# A nanobody against cob(I)yrinic acid a,c-diamide adenosyltransferase

Target sequence: MKGYGLLQVYTGTGKGKTTAALGVAFRAAGRGAKTLVIQYMKDDPGYGEFMAAKFLPGFELKQVGRDTFVNFQDPDPIDVQMLKDGWALAKGAISSQKYDLIILDEINVALAYELLDVKETVKFLKEHLGHTEVICTGRGAPAELMEIADLITDMENKKHYFFAGIKSRDGIDH

Starting nanobody sequence: EVQLVESGGGLVQAGGSLRLSCVASGITFDDFAFAWYRQPPGNERDWVATIRDDKTRYADSVKGRFTVSRDNAKNTLYLQMNSLEPEDTATYYCWDVDDFIWGQGTLVTVSS

Structure prediction before any mutation:
């Protein structure tokens, strides 16, 4: 895809980071672009985007994680191992240049808590993108990642129905 | 069904050379991207090299020493490893990027 190969970072405490990245993938699919989504710390095929992947040509989605919450202050070693495996997979996928767009969903929080090596990750992304666009999502994006990004969007939490007691809703929140 | 079988691992002394093979079945080999990964003892599996068509990319730690290639007629991926160092000791895996499938691995041990 002409002009692809930039790094985008979607961060902040507000809703919309993953949805915005998926929206880019949806628009890019209309141009024949191939997309890979790697969702970290997730193992739930009930997510709408997981189910939608079979209906969108050139769109692939892989989940790397368990169906449990990760305790970032004291993580289970298996969760750290899965994060590292997911990053190793991302490096292979980026270096292959097979995909026009790769979304690393929730990688920012893994970097924020240093469950992945920030300097190594930033070095790879700076040197190996080639023609593959990469979008990193998640709260707390490290300053080193943002420094090399070509686009940064910070989604601010102004108001959320979760705090009024409304639970996660099919197709909107998952 | 896609299957990947690595071979060619073994014991080699530092400074030596070794060639690994990965035979793929159940796919149209010529359109696919493949990668080599390695897992040192007690450590994580990490990326080594990628080939798509005739374009190759390498991790910094192996650049200039390792060469990935493919023989589409034999459905075989190769990793030529030269100037081996003890730090290259690992189980080496081939990876089918398109299908997200691992082989079973082949052990390389580099002794001093």
């Amino acid at each position: 895809m002409k002009g692809y190969g930039l790094l985008q970072v979607y961060t902040g405490t507000g809703k919309g980071k993953t949805t915005a990245a998926l929206g880019v993938a949806f628009r890019a699919a209309g141009r024949g672009a191939k997309t890979l989504v790697i969702q970290y710390m997730k193992d739930d095929p009930g997510y709408g985007e997981f189910m939608a992947a079979k209906f969108l040509p050139g769109f692939e989605l892989k989940q790397v994680g368990r169906d449990t919450f990760v305790n970032f202050q004291d993580p289970d070693p298996i969760d750290v191992q899965m994060l590292k495996d997911g990053w190793a997979l991302a490096k292979g996928a980026i270096s292959s240049q097979k995909y026009d767009l790769i979304i690393l969903d929730e990688i920012n929080v893994a970097l924020a808590y240093e469950l992945l090596d920030v300097k190594e990750t930033v070095k790879f992304l700076k040197e190996h993108l080639g023609h593959t666009e990469v979008i990193c999502t998640g709260r707390g994006a490290p300053a080193e990642l943002m420094e090399i990004a070509d686009l940064i969007t910070d989604m601010e939490n102004k108001k959320h129905y979760f705090f009024a007691g409304i639970k996660s809703r099919d197709g909107i929140d998952h | 069904e896609v299957q990947l079988v690595e071979s060619g691992g073994g014991l080699v002394q530092a400074g030596g050379s070794l060639r690994l093979s990965c035979v793929a079945s159940g796919i149209t080999f010529d359109d696919f991207a493949f990668a080599w990964y390695r897992q040192p003892p007690g450590n994580e599996r990490d990326w080594v090299a990628t080939i798509r068509d005739d374009k190759t990319r390498y991790a910094d730690s192996v650049k200039g020493r390792f060469t990935v290639s493919r023989d589409n007629a034999k459905n075989t991926l190769y990793l030529q490893m030269n100037s081996l160092e003890p730090e290259d000791t690992a189980t080496y895996y081939c990876w089918d990027v398109d299908d997200f499938i691992w082989g079973q691995g082949t052990l390389v041990t580099v002794s001093s």

The target is a cob(I)yrinic acid a,c-diamide adenosyltransferase from Acidaminococcaceae, and the binder is a 112-residue nanobody. Numbering runs sequentially along each chain and follows no antibody convention.

The site is mostly helical, spanning target Gln81 to Ser96 and Glu120 to His128, and also takes in a loop from Gln97 to Tyr99 and the strand residues Leu36 and Lys62. The nanobody lays its framework against the helices. Of its complementarity-determining regions (CDRs), CDR2 meets the target around Ser95 and Gln97, while CDR3 reaches Leu36, Leu89, Ser96 and Lys98.

All structures and binding outcomes here are computed, not measured. Each design is made from, and compared with, the parent sequence, meaning the best one so far.

## CDR3 and the target's leucines

Provided alanine 33 to serine, aspartate 98 to glutamine and phenylalanine 100 to aspartate are all present, the binder's hold is predicted to loosen greatly. In the parent sequence, Ala33 grazes target Ser96, Asp98 forms a salt bridge with target Lys98, and Phe100 rests on target Leu36. The design cannot be placed reliably on the target. Losing an ion pair and putting a charge beside a leucine could both contribute, and the changes are dropped.

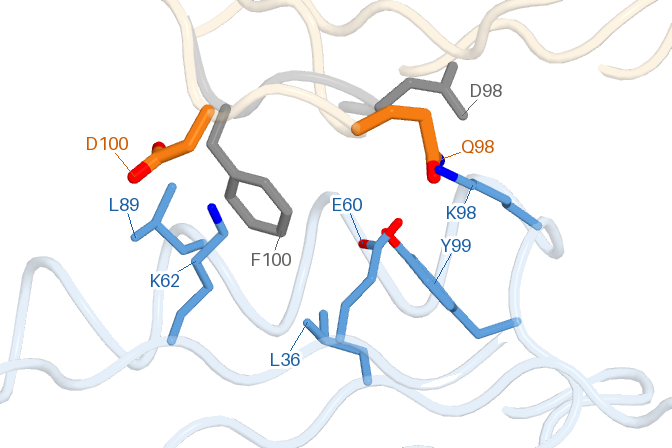
Aspartate 98 to glutamine and phenylalanine 100 to aspartate are overlaid on the parent pose, with old side chains gray, new ones orange, and target residues, including Leu36 and Lys98, blue. Throughout, dashed lines are the polar contacts of just the one model drawn; only those that persist from model to model count as bonds in the text.

The predicted effect of tryptophan 95 to isoleucine with aspartate 98 to tyrosine is reduced engagement of the target. Binder Trp95 ordinarily covers target Leu89, and isoleucine offers less surface, while tyrosine cannot supply a charge for target Lys98. The new contacts are uncertain, so both explanations are inferences. The parent sequence stands.

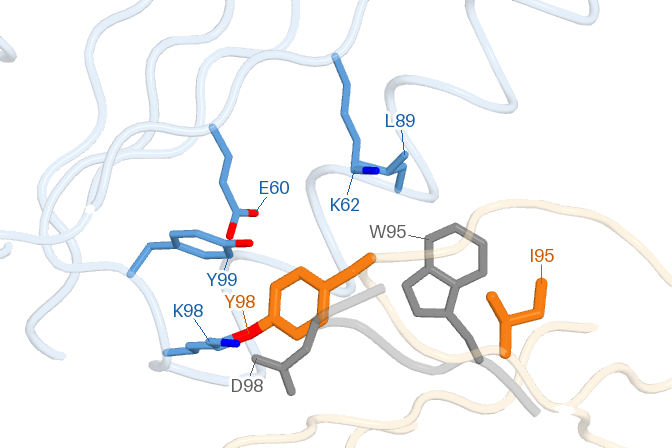
Tryptophan 95 to isoleucine and aspartate 98 to tyrosine are shown with target Leu89 and Lys98.

After the change of phenylalanine 100 to valine, the binder is expected to bind far more loosely. No dependable pose emerges, but valine is plausibly too short to reach target Leu36 as the ring does. Nonpolar character alone seems insufficient here, and phenylalanine stays.

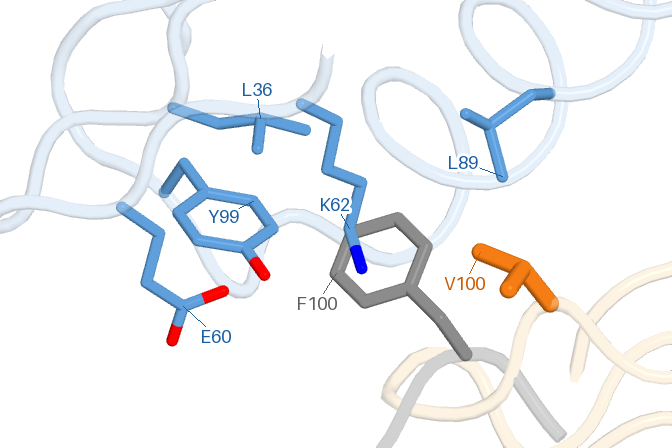
Phenylalanine 100 to valine is shown with target Leu36, Lys62 and Leu89.

## The flanks of the site at target His128 and Lys62

Lysine 55 to asparagine, arginine 57 to serine and valine 97 to isoleucine, compared with the parent sequence, are together predicted to enhance affinity. Binder Arg57 lies along target Ser95 and Gln97 and bonds to the backbone of His128, whereas the compact serine simply hydrogen-bonds to that histidine. Binder Ile97 trades valine's contact with target Ser96 for light touches on target Gly92, Ala93, Ser96, Lys98 and Tyr99. Binder position 55 has no lasting contact before or after. Shedding positive charge near a lysine-rich surface may help, though no single change can take the credit. All three are carried forward.

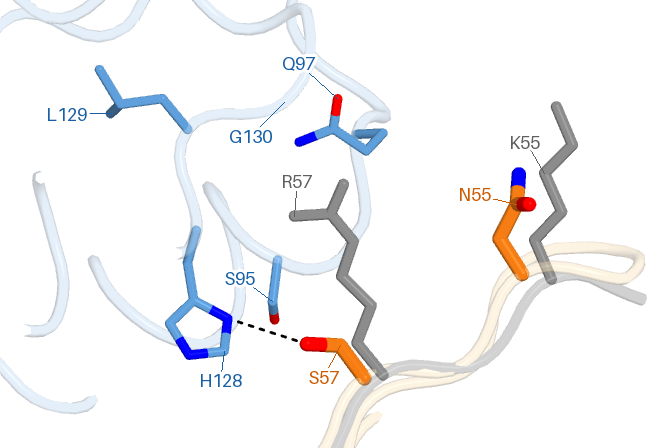
Arginine 57 to serine and lysine 55 to asparagine are shown with target Ser95, Gln97 and His128.

Judged against the parent sequence, the design with phenylalanine 34 to leucine and phenylalanine 100 to tryptophan has a firmer predicted hold. Binder Phe100 now touches target Leu36 and Lys62, and the larger indole keeps both while extending to target Leu89. Broader nonpolar coverage would fit the earlier loss with valine. Binder position 34 makes no steady contact in either form, but an indirect contribution is possible. Both changes are kept.

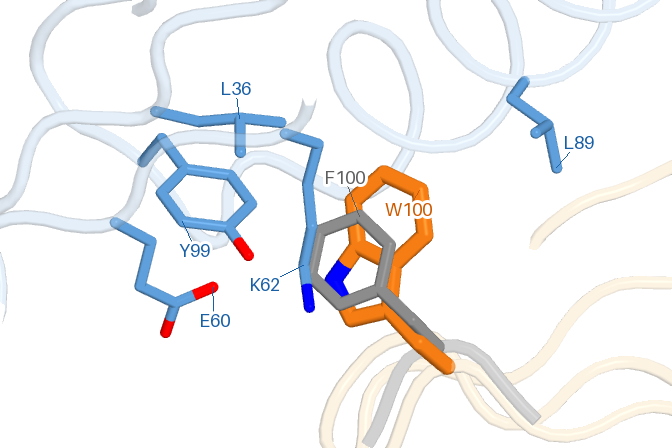
Phenylalanine 100 to tryptophan is shown with target Leu36, Lys62 and Leu89.

## The helix end and loop, target Ser95 to Lys98

Changing arginine 52 to leucine, serine 57 to aspartate and aspartate 98 to glutamate severely compromises predicted affinity. In the parent sequence, Arg52 leans on target Ser96 and Lys98, Ser57 bonds to target His128, and Asp98 pairs with target Lys98. The design finds no convincing placement and is set aside. Glutamate retains the charge, but its effect cannot be separated from those of the CDR2 changes.

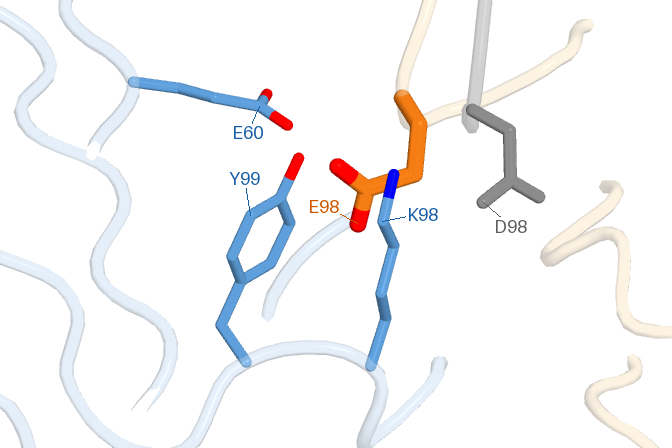
Aspartate 98 to glutamate is overlaid on the parent pose near target Glu60, Lys98 and Tyr99.

With tyrosine 58 to leucine, aspartate 98 to tryptophan and tryptophan 100 to glutamine in place, the hold is predicted to loosen sharply. Binder Tyr58 only brushes target His128, so the likelier costs are the acid facing target Lys98 and the ring spanning target Leu36, Lys62 and Leu89. There is no trustworthy new structure to confirm this, and none of the changes is kept.

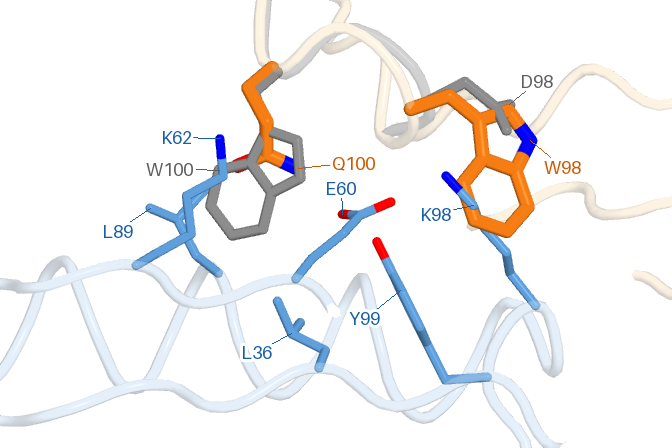
Tryptophan 100 to glutamine and aspartate 98 to tryptophan are overlaid on the parent pose near target Leu36, Leu89 and Lys98.

The computed effect of alanine 33 to histidine is greatly reduced engagement. The binder's small alanine sits against target Lys98, but histidine keeps no stable contact. Elsewhere, binder Trp95 gains contact with target Gly92, and binder Ser57 loses its bond to target His128. The extra bulk appears to shift the interface, and alanine remains.

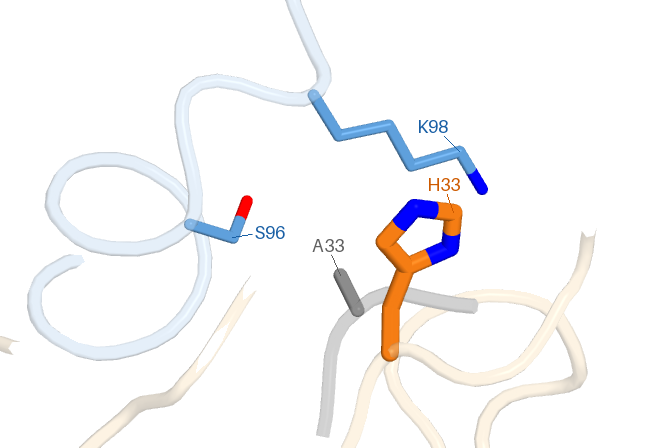
Alanine 33 to histidine is shown with target Ser96 and Lys98.

After aspartate 98 to tyrosine alone, the binder is expected to bind much more loosely. The aspartate both touches target Lys98 and pairs with its charge. Where tyrosine would sit is unresolved, but a bulky neutral ring apparently cannot replace that pairing. The parent sequence is unchanged.

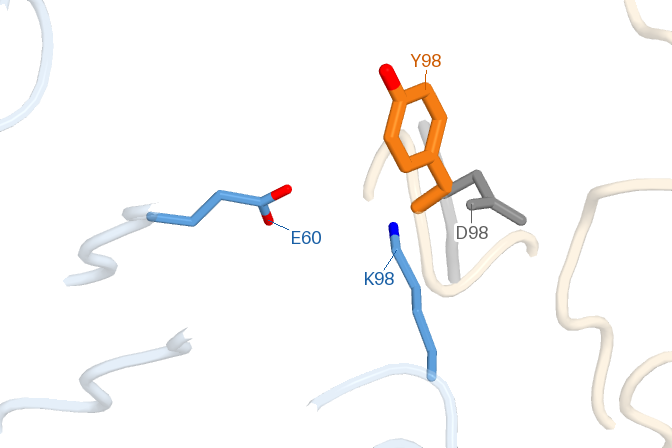
Aspartate 98 to tyrosine is overlaid on the parent pose near target Glu60 and Lys98.

Threonine 50 to arginine, serine 57 to asparagine and tryptophan 100 to alanine, compared with the parent sequence, are predicted to reduce affinity greatly. Binder Thr50 fits against target Ser95 and Ser96 and hydrogen-bonds to the former, in a space that arginine may overfill. Alanine removes the indole's broad contact, and asparagine may disturb the bond to target His128. The design has no well-defined pose and is discarded.

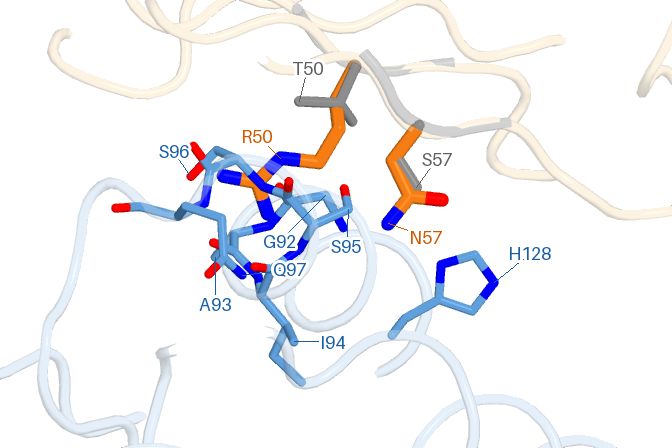
Threonine 50 to arginine and serine 57 to asparagine are overlaid on the parent pose near target Ser95, Ser96 and His128.

Judged against the parent sequence, the design with serine 57 to isoleucine, tyrosine 58 to isoleucine and aspartate 98 to glycine has a far looser modelled hold. Binder Ile57 rests on target Ser95 instead of bonding to target His128, and binder position 58 and Trp47 also lose touch with that histidine. Binder Gly98 only skims target Lys98, with no salt bridge. A gained contact between binder Ile97 and target Ser96 evidently does not compensate, and the changes are dropped.

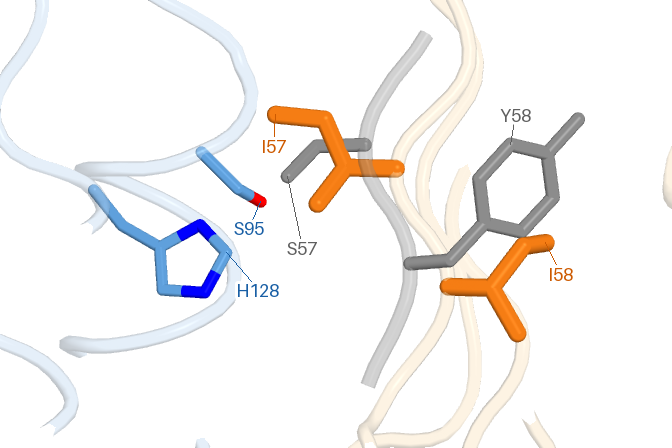
Serine 57 to isoleucine and tyrosine 58 to isoleucine are shown with target Ser95 and His128.

## The aspartates of CDR2 and CDR3

The change of aspartate 53 to glycine boosts predicted affinity. Neither residue makes a steady contact with the target, but nearby binder Asn55 gains a hydrogen bond to the backbone of target Ser95. Glycine allows backbone angles that other residues disfavor, so it may let CDR2 settle against the helix end. Gly53 joins the parent sequence.

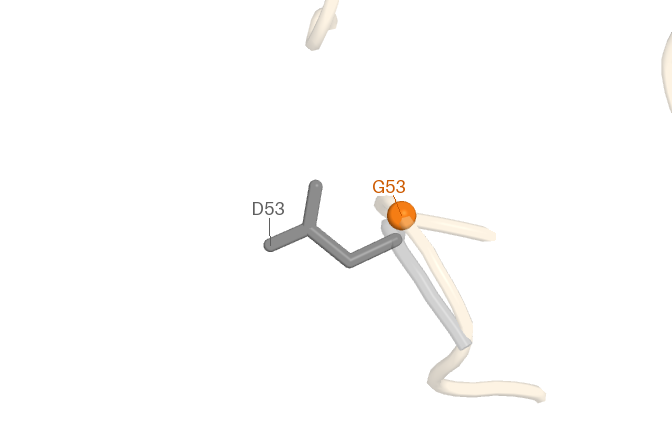
Aspartate 53 to glycine is shown, with no target residue near enough to be drawn.

Provided aspartate 98 is changed to asparagine, the hold is expected to loosen. The amide has nearly the same shape and still lies against target Lys98, but a hydrogen bond replaces the salt bridge. Binder Ala33 also loses contact with that lysine, and binder Ser57 loses its bond to target His128. This close comparison suggests that the charge itself matters, and aspartate stays.

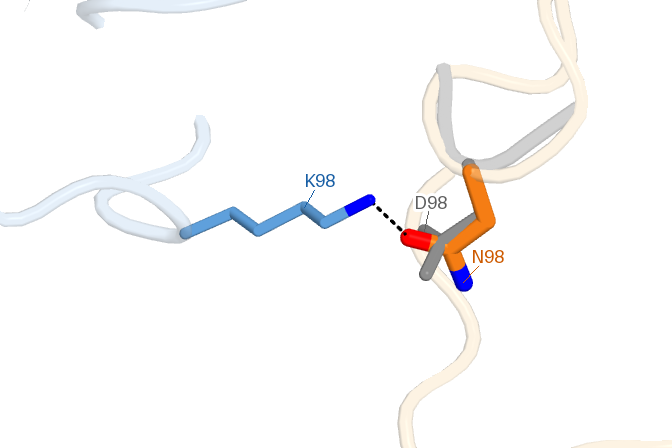
Aspartate 98 to asparagine is shown with target Lys98.

The modelled effect of aspartate 98 to glutamine is reduced engagement. Glutamine keeps contact with target Lys98 but forms no salt bridge. Binder Trp100 gains contact with target Ile38, seemingly too little to offset the loss, and the parent sequence stands.

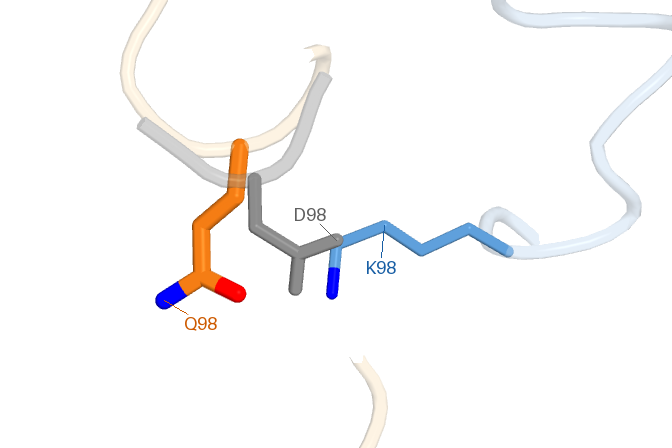
Aspartate 98 to glutamine is shown with target Lys98.

After aspartate 98 to asparagine and aspartate 99 to asparagine, the binder is predicted to bind far more loosely. Binder Asp98 pairs with target Lys98, while binder Asp99 has no regular partner, and the new design cannot be positioned with any certainty. The loss exceeds that with asparagine at position 98 alone, so the neighboring acid may contribute through longer-range attraction or loop shape. Both aspartates remain.

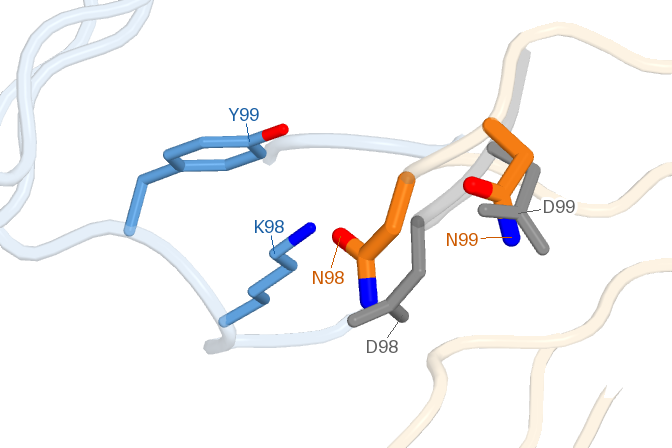
The changes of aspartates 98 and 99 to asparagine are overlaid on the parent pose near target Lys98 and Tyr99.

## The binder's loops around target Ser96

Threonine 50 to serine, tyrosine 58 to phenylalanine and isoleucine 97 to arginine, compared with the parent sequence, are predicted to reduce affinity steeply. Beforehand, binder Thr50 meets target Ser95 and Ser96, Tyr58 grazes target His128, and Ile97 lies on target Gly92. Arginine is the most drastic change, bringing bulk and positive charge near target Lys62 and Lys98. Without a reliable pose or a separate test it is only a suspect, and all three changes are dropped.

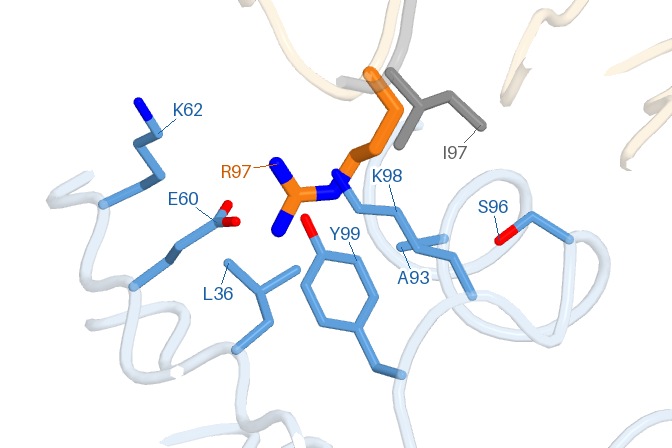
Isoleucine 97 to arginine is overlaid on the parent pose near target Lys62, Ala93, Ser96 and Lys98.

Judged against the parent sequence, the design with aspartate 30 to glutamate, phenylalanine 32 to asparagine and arginine 52 to asparagine has a far firmer predicted hold. Binder Arg52 stretches along target Gln97 and Lys98 and bonds to the glutamine's backbone. The shorter asparagine instead rests on target Ser96 and bonds to its backbone, and binder Asn55 gains a bond to that backbone too. These bonds, and the removal of a positive charge beside target Lys98, offer a plausible explanation. Binder positions 30 and 32 have no persistent contacts before or after, though they may act indirectly. All three changes are kept.

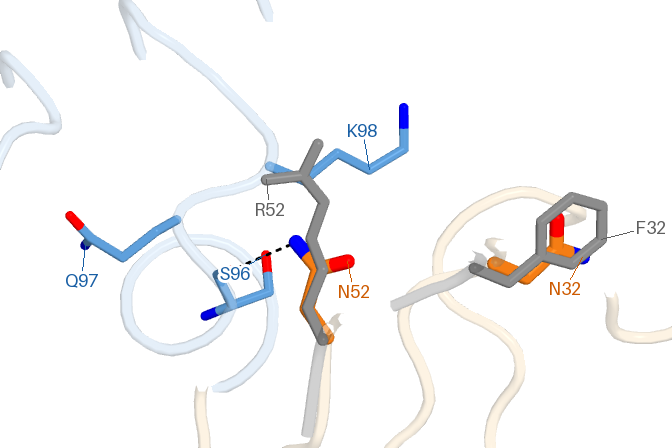
Arginine 52 to asparagine and phenylalanine 32 to asparagine are shown with target Ser96, Gln97 and Lys98.

## The whole interface

This last design is the best overall, with a confidently modelled interface and far better predicted binding than the start. It carries Glu30, Asn32, Leu34, Asn52, Gly53, Asn55, Ser57, Ile97 and Trp100.

Final sequence: EVQLVESGGGLVQAGGSLRLSCVASGITFEDNALAWYRQPPGNERDWVATINGDNTSYADSVKGRFTVSRDNAKNTLYLQMNSLEPEDTATYYCWDIDDWIWGQGTLVTVSS

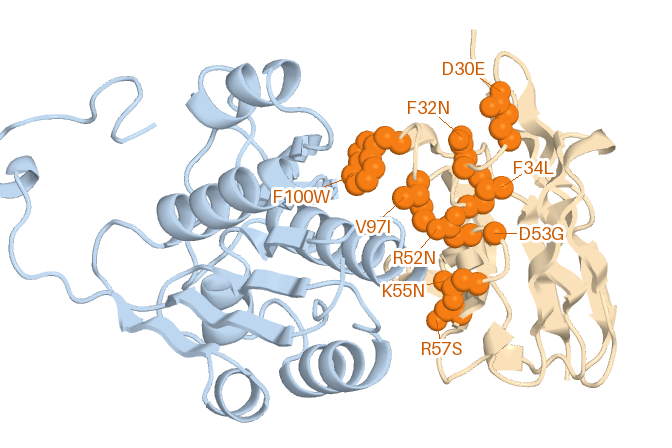
The final complex is shown with the target pale blue, the binder pale orange, and side chains that differ from the start as orange spheres.

The predicted complex rests on a framework that no design alters, so its contacts are untested. Binder Trp47 lies between the target's helical stretches, Tyr37 bonds to the backbone of target Ala88 and Gly92, and Trp102 meets target Leu89. Binder Glu44, Asp46 and Asp60 pair with target Lys84, Lys91 and Lys123, respectively.

In CDR3, the predictions favor aspartate at position 98, facing target Lys98, and a large aromatic residue at 100, where tryptophan finally covers target Lys62 and Leu89. In CDR1 they favor a small side chain at 33. In CDR2 they favor glycine at 53 and short, neutral polar residues at 50, 52, 55 and 57, which hydrogen-bond to target Ser95, Ser96 and His128. The case for these polar residues, as for keeping binder Trp95, Ile97 and Asp99, rests on combined changes and is less certain.

The predictions disfavor neutralizing binder position 98, shrinking the ring at 100 and adding bulk at 33. More tentatively, they favor keeping long, positively charged side chains away from the target's helix end and its neighboring lysine.